Reviewing a nanobody against a Planctomycetota GIY-YIG domain protein

This site asks a binder to deal with two kinds of chemistry at close quarters. A helical stretch and a nearby loop of the target, a GIY-YIG domain-containing protein from Planctomycetota, mix aliphatic side chains with carboxylates. The former favor being shielded from water, while the latter are costly to bury without a polar partner. Structures and outcomes here are computed rather than measured, so every statement about binding rests on a prediction for the interface.

Target sequence: MLQLRDTCVYIVKNNEDIVYIGITEDIDGARKTHVETDQQFTDVVAVTDDLTADQADQICADLMEDYVSSNGGDTPLYNN

Starting nanobody: EVQLVESGGGLVQAGGSLRLSCVASGIDISYNRMAWYRQPPGNERDWVATIGILIIRYADSVKGRFTVSRDNAKNTLYLQMNSLEPEDTATYYCWDSVDNIWGQGTLVTVSS

The two are predicted to dock like this:
Amino acid sequence: MLQLRDTCVYIVKNNEDIVYIGITEDIDGARKTHVETDQQFTDVVAVTDDLTADQADQICADLMEDYVSSNGGDTPLYNN
Amino acid sequence: EVQLVESGGGLVQAGGSLRLSCVASGIDISYNRMAWYRQPPGNERDWVATIGILIIRYADSVKGRFTVSRDNAKNTLYLQMNSLEPEDTATYYCWDSVDNIWGQGTLVTVSS
Repeated sequence: MLQLRDTCVYIVKNNEDIVYIGITEDIDGARKTHVETDQQFTDVVAVTDDLTADQADQICADLMEDYVSSNGGDTPLYNN
Repeated sequence: EVQLVESGGGLVQAGGSLRLSCVASGIDISYNRMAWYRQPPGNERDWVATIGILIIRYADSVKGRFTVSRDNAKNTLYLQMNSLEPEDTATYYCWDSVDNIWGQGTLVTVSS
């Protein structure tokens, strides 16, 4: 019915390196997931306010394109 | 209807400053990768600056003189232009690279 604004775009950093780009409805839950999958990182950072899921998907895709173009065609380490 | 509308252009003496605005309506440009381009008279459109979530980039010709920024509360992109030179004379356009939307342009004329 309503378009909920409950999703943010976030990144995971290992020091200066961006190692994951994604969306989440729960950044604390996302952090726990990255811990539970034994990923090496220092920070989990929301880079947007809460958006609709469609907006977050669009912004996440654009951020990924920007990363890939700036990193020789590679995605972040933990994006598979 | 979706629009980007630039303003703030005008005539300025060399060494002067201007601030251009690009106001978006019908779309939310918060967090979008946005850019400024300029088209000098009789020439092709040249890239000036890009602002994204993580990266701000400038053309070599404007580094240290121009600053791109935005105010998400006003859904507005800015270009602060300092130490203007006659070579900066152009029509300036904003571009939303995510939605591939261009503004109509605003003319900047820098006189010696």

Numbering is sequential along each chain and follows no antibody scheme. In the starting model, the binder's CDR1 sets Y31 against target T48, D49, L51 and I59, and R33 against target D62. In CDR2, I53 and L54 meet target L63, while R57 pairs with target D66. CDR3 brings V98 and D99 to target Q58. All substitutions are in the binder, and each variant is compared with the incumbent, the best design so far.

The first variant, N32W/R57Q, is a predicted loss. Binder N32 only grazes target I59, whereas R57 forms a salt bridge with target D66. The variant cannot be placed reliably on the target, so the added bulk and the removed charge are both suspects.

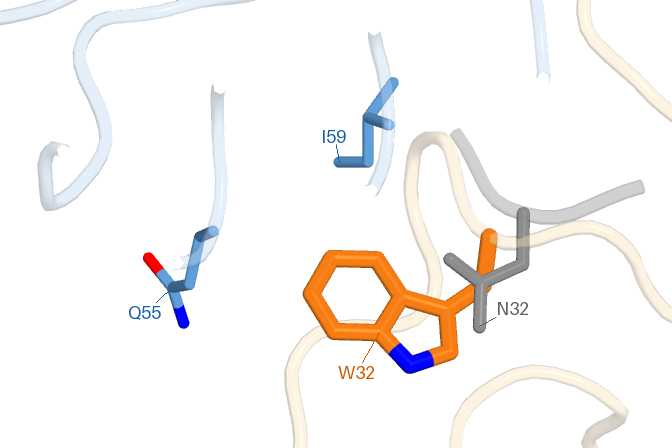
N32W near target Q55 and I59, with the old side chain gray, the new one orange and target residues blue. Only one of the repeated predictions is pictured each time, with dashes for its possible hydrogen bonds; some don't hold up in repeat predictions, and the text doesn't count them.

With Y31G/I53H, predicted affinity is much lower. Binder Y31 covers target T48, L51 and I59 and hydrogen-bonds to D49, while binder I53 rests on target V47 and L63. No dependable pose remains. Removing a ring and putting a polar group against aliphatic residues could each be responsible.

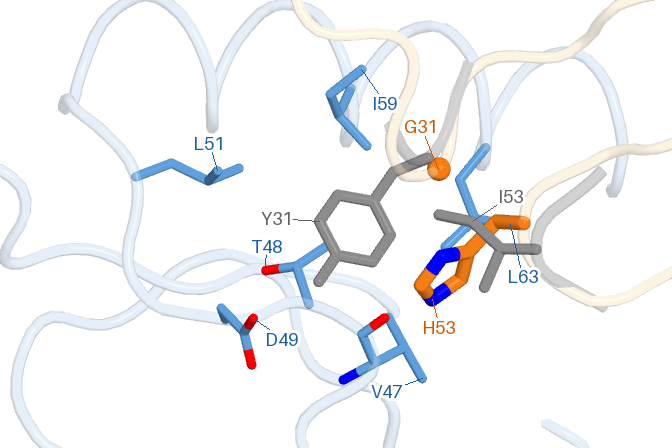
Y31G/I53H, overlaid on the incumbent's pose, with target V47, T48, D49, L51, I59 and L63.

D28N/I53L is predicted to be advantageous and becomes the incumbent. Binder D28 brushes target R5 and Q55, whereas N28 has no consistent partner. Leucine keeps the isoleucine's contacts with target V47 and L63. Binder R33 adds a backbone hydrogen bond to target D62, and binder L54 trades target I18 for I11. Less negative charge near an acidic surface may help, as may the new shape at 53, but the two cannot be separated.

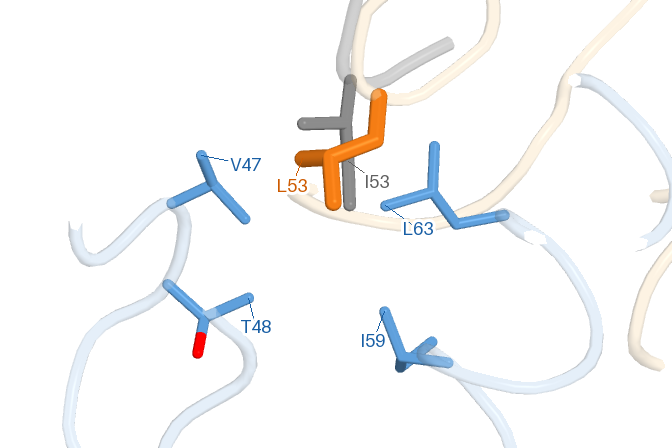
I53L beside target V47, T48, I59 and L63.

N32R is predicted to be tolerated, with essentially no change, and is not kept. Either side chain makes only glancing contact with target I59, and the arginine finds no salt bridge. New contacts from binder L53 and I55 to target T48 and Y67, respectively, bring no net benefit.

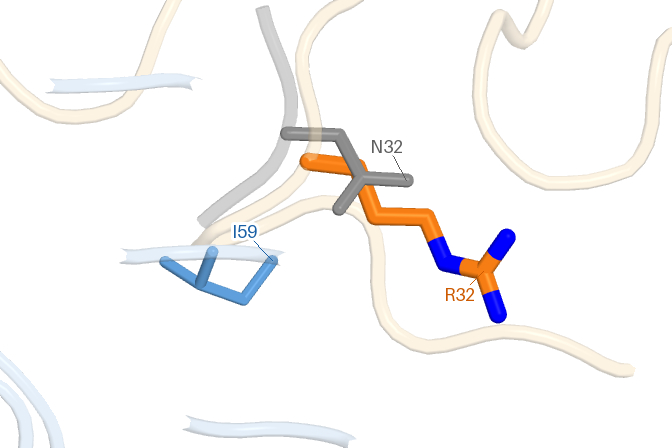
N32R beside target I59.

R33H is predicted to destabilize the complex severely. In the incumbent, binder R33 forms salt bridges with target D62, E65 and D66. Histidine is shorter and mostly uncharged at neutral pH, so it probably cannot serve this acidic cluster, and the model finds no convincing arrangement.

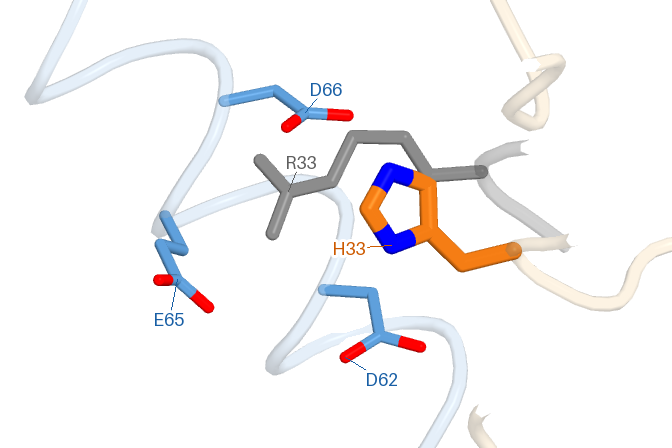
R33H with target D62, E65 and D66.

V98T gives a predicted gain and is carried forward. Binder V98 lies against target Q58 and D62. Threonine, of similar shape, stays against Q58, adds a backbone hydrogen bond to it, and hydrogen-bonds to D62. In this pose a hydroxyl plausibly suits the neighboring carboxylate better than a methyl does. Binder L53 and I55 also pick up target T48 and Y67, respectively.

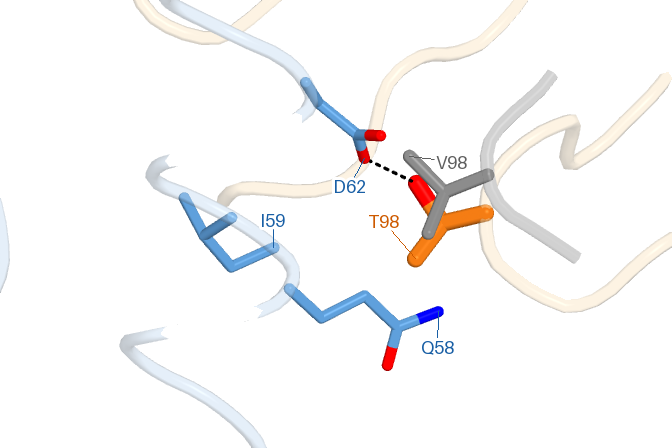
V98T among target Q58, I59 and D62.

For R33I/I55V, the predicted loss is large. Isoleucine cannot reproduce the salt bridges of binder R33, and valine shortens a side chain that lies along target D66 and Y67. The pose becomes uncertain. Lost charge is a likely cause, though the CDR2 change may contribute.

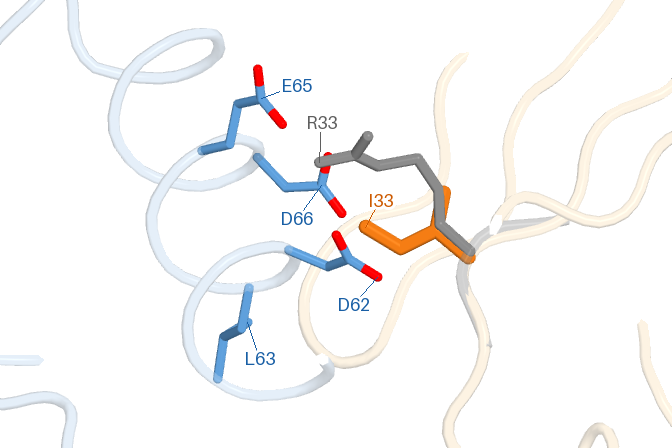
R33I, overlaid on the incumbent's pose, with target D62, L63, E65 and D66.

G52Y/D99N is predicted to be very harmful. Binder G52 has only marginal contact with target D66, as does binder D99 with target Q58, and the variant has no trustworthy pose. Such light contacts explain little, although a tyrosine may not fit where glycine sits close to the helix.

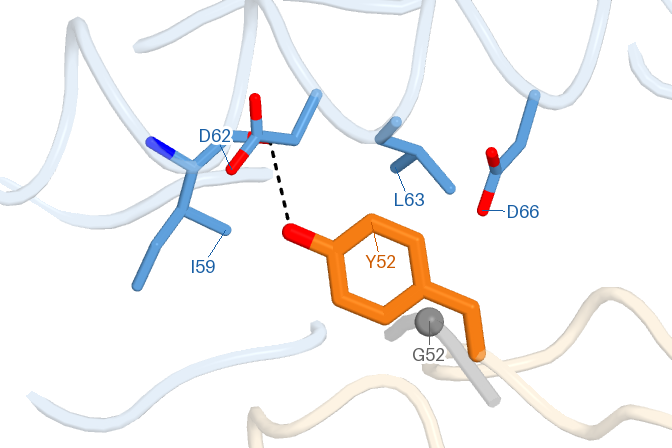
G52Y near target I59, D62, L63 and D66.

R33K/R57K/T98V leaves predicted affinity far lower. Binder K33 keeps a salt bridge to target D66 but loses those to D62 and E65. Binder V98 still touches target Q58 without the threonine's hydrogen bonds, and K57 gives up the arginine's faint contact with target D66 and S70. Binder L54 and I55 also lose target V47 and Y67, respectively, so the weakening appears spread across the interface.

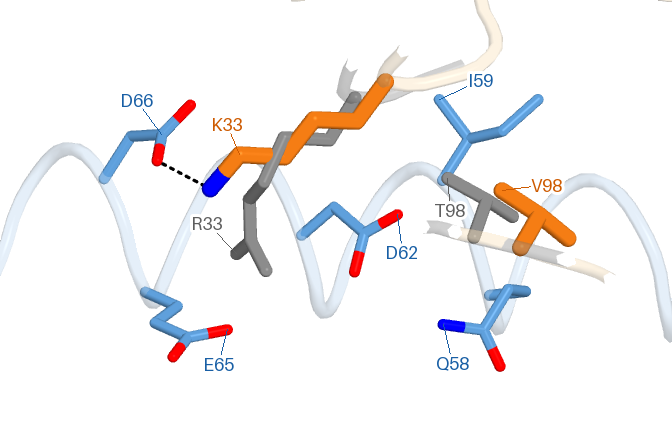
R33K and T98V with target Q58, I59, D62, E65 and D66.

Y31D/R33N is another large predicted loss, and no reliable complex emerges. An aspartate at binder position 31 replaces the ring with a negative charge near target D49, while asparagine at 33 leaves the target's acidic cluster without its cation. Either could be enough.

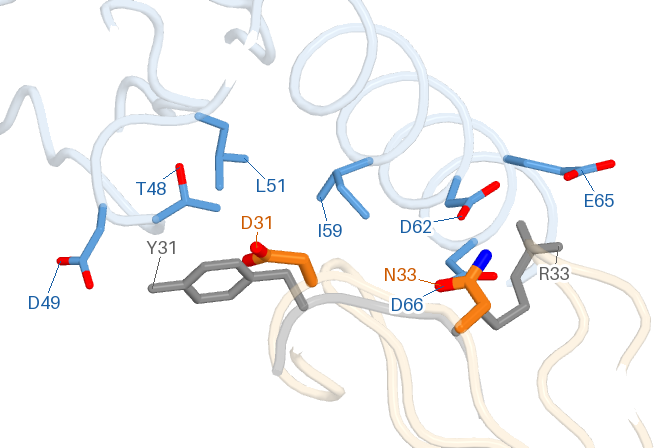
Y31D/R33N, overlaid on the incumbent's pose, with target T48, D49, L51, I59, D62, E65 and D66.

Y31F/R33Y/L54M is predicted to be highly damaging. Phenylalanine keeps the ring of binder Y31 but lacks a hydroxyl to offer target D49, tyrosine removes the charge at 33, and methionine alters a leucine seated against target I11, V47 and L63. With the pose unresolved, neither conservative substitution can be judged apart from the loss of arginine.

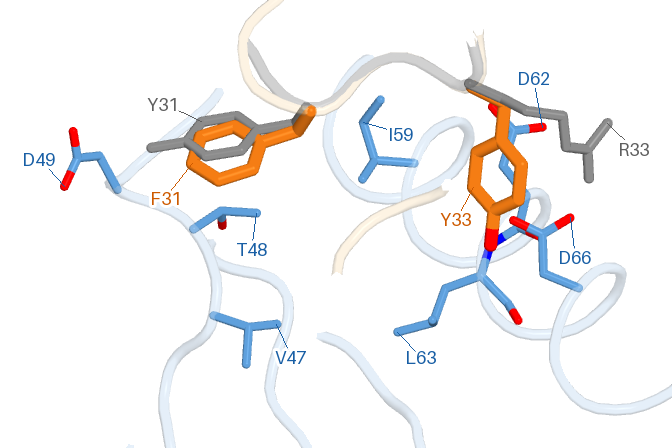
Y31F and R33Y, overlaid on the incumbent's pose, with target V47, T48, D49, I59, D62, L63 and D66.

R33K alone lowers predicted affinity, though less drastically. The lysine again pairs only with target D66, letting go of D62 and E65. The same CDR2 contacts with target V47 and Y67 disappear, as does the backbone hydrogen bond from binder T98 to target Q58. Charge seems to preserve a pose, but in this background lysine spans less of the cluster than arginine's broad guanidinium.

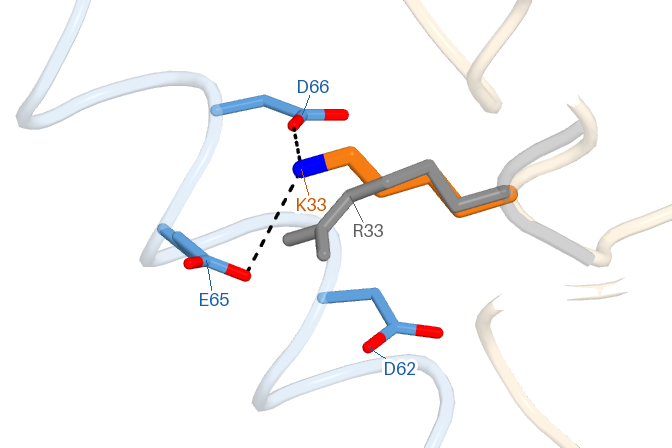
R33K with target D62, E65 and D66.

L54D is predicted to be strongly destabilizing. Binder L54 nestles against target I11, V47 and L63, and the aspartate variant has no well-defined placement. This single substitution suggests that a carboxylate is poorly suited to a nonpolar patch bordered by acids.

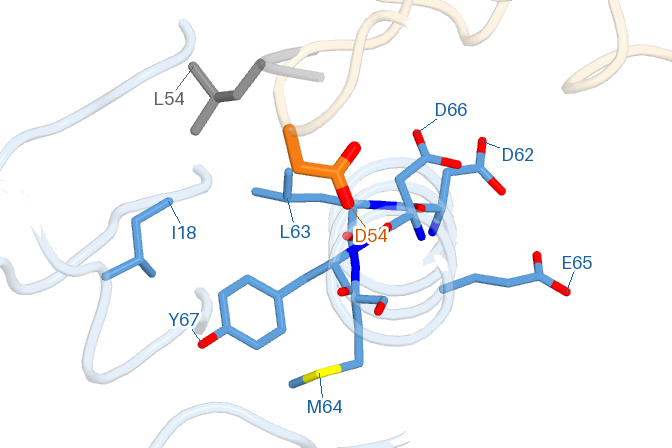
L54D, overlaid on the incumbent's pose, with target I18 and the stretch from D62 to Y67.

R33F/L54G brings a steep predicted loss. It removes both the binder's cation at the acidic cluster and the leucine covering target L63, and the model cannot settle on a pose. Both positions have already proved sensitive alone.

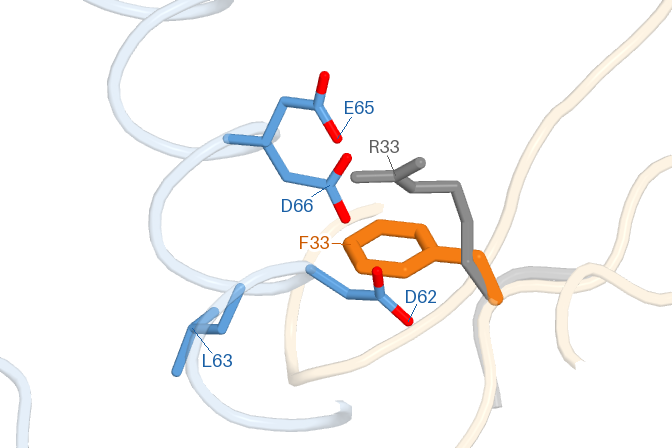
R33F, overlaid on the incumbent's pose, with target D62, L63, E65 and D66.

With N32D/L53H/I55L, predicted affinity falls sharply and the binding mode is unclear. Binder position 32, at the edge of target I59, turns acidic. Histidine replaces a leucine against target V47, T48 and L63, and the side chain on target D66 and Y67 changes its branching. Both variants with H53 fare badly, but neither isolates it.

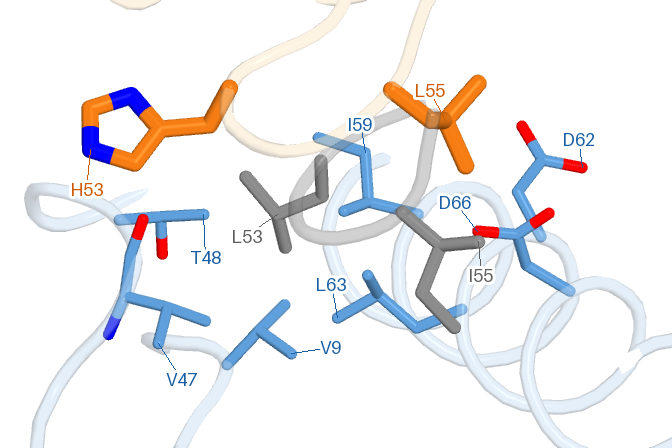
L53H and I55L with target V9, V47, T48, I59, D62, L63 and D66.

G52T/R57I is predicted to be very damaging. Binder G52 and R57 only skim target D66, with R57 also near S70, yet the variant lacks a credible pose. The contacts do not account for this. Glycine may be needed for the shape of CDR2, or the arginine's charge may matter at a distance.

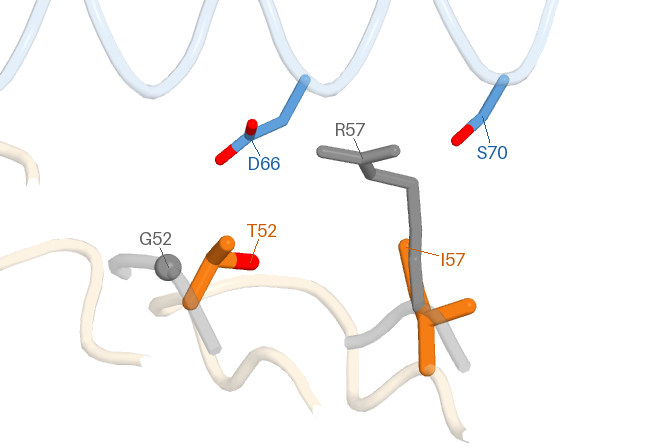
G52T/R57I near target D66 and S70.

N32R/R33K/T98V produces a large predicted gain and becomes the incumbent. Binder R32 only grazes target Q55 and I59, but K33 now forms salt bridges with target D62 and E65, and V98 moves from target Q58 onto Q55 and I59. Binder N28 gains a hydrogen bond to target D49, while Y31 adds target V47 and loses its bond to the D49 backbone. Binder L53 leaves target V47 and T48, and its backbone bonds to D66.

The interface appears to have shifted as a whole. N32R alone is neutral, R33K alone is a predicted loss, and R33K/T98V fares badly alongside R57K, so the predicted benefit belongs to the combination.

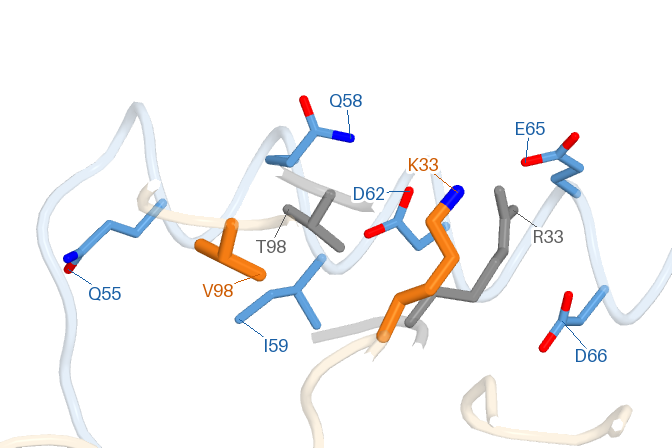
R33K and T98V with target Q55, Q58, I59, D62, E65 and D66.

G52L/I55G/S97I is predicted to be severely harmful. Binder I55 now lies along target D66, S69 and S70, and glycine strips away that side chain. Binder G52 and S97, which just reach target D66 and D62, respectively, become bulky and nonpolar beside carboxylates. No secure pose is found, and the causes cannot be separated.

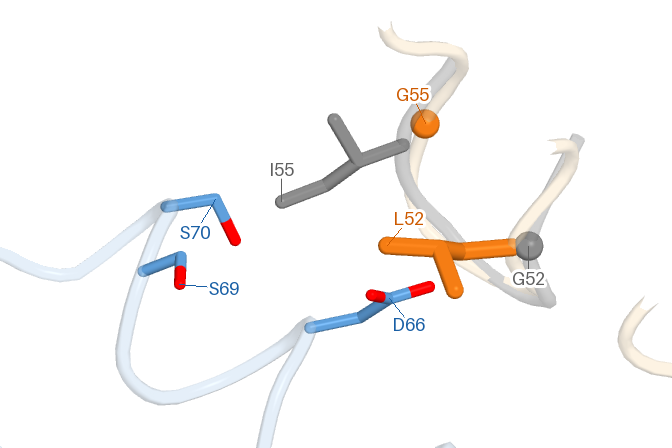
G52L and I55G, overlaid on the incumbent's pose, with target D66, S69 and S70.

The best design overall carries D28N/N32R/R33K/I53L, with position 98 back at valine. Its predicted affinity is far higher than that of the start, and its interface is modelled with confidence.

Final sequence: EVQLVESGGGLVQAGGSLRLSCVASGINISYRKMAWYRQPPGNERDWVATIGLLIIRYADSVKGRFTVSRDNAKNTLYLQMNSLEPEDTATYYCWDSVDNIWGQGTLVTVSS

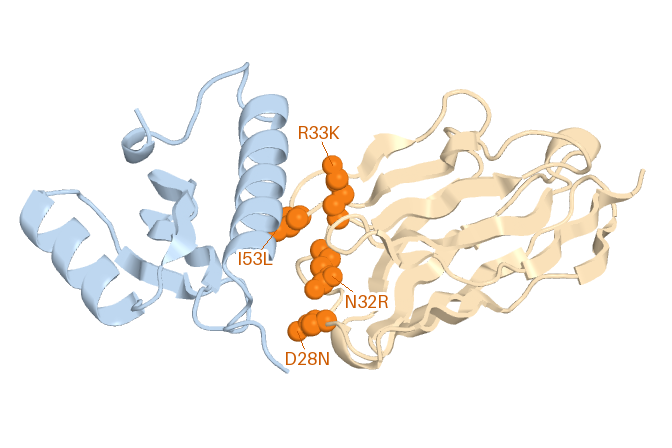
The final complex, with the target pale blue, the binder pale orange and side chains that differ from the start as orange spheres.

The predictions favor a long cation at binder position 33, facing target D62 and E65: arginine in the earlier backgrounds, lysine together with R32 and V98. They favor aliphatic side chains at binder 53 and 54 over target L63, and isoleucine at 55 along the helix, with the backbone of this segment hydrogen-bonding to target D66. Binder Y31 supplies a ring for target V47, T48, L51 and I59 and joins N28 in bonding to D49, although it is never varied alone. The preference at binder 98 seems to follow the pose, with threonine suiting target D62 and valine suiting Q55 and I59. At the edges, binder R57 and D99 hydrogen-bond to target S69 and Q55, respectively.

The clearest things to avoid are an uncharged residue at binder 33 and an acid at 54. Enlarging G52, replacing Y31 or R57, and placing histidine at 53 also accompany predicted losses, but only in combinations, so those cautions are less certain.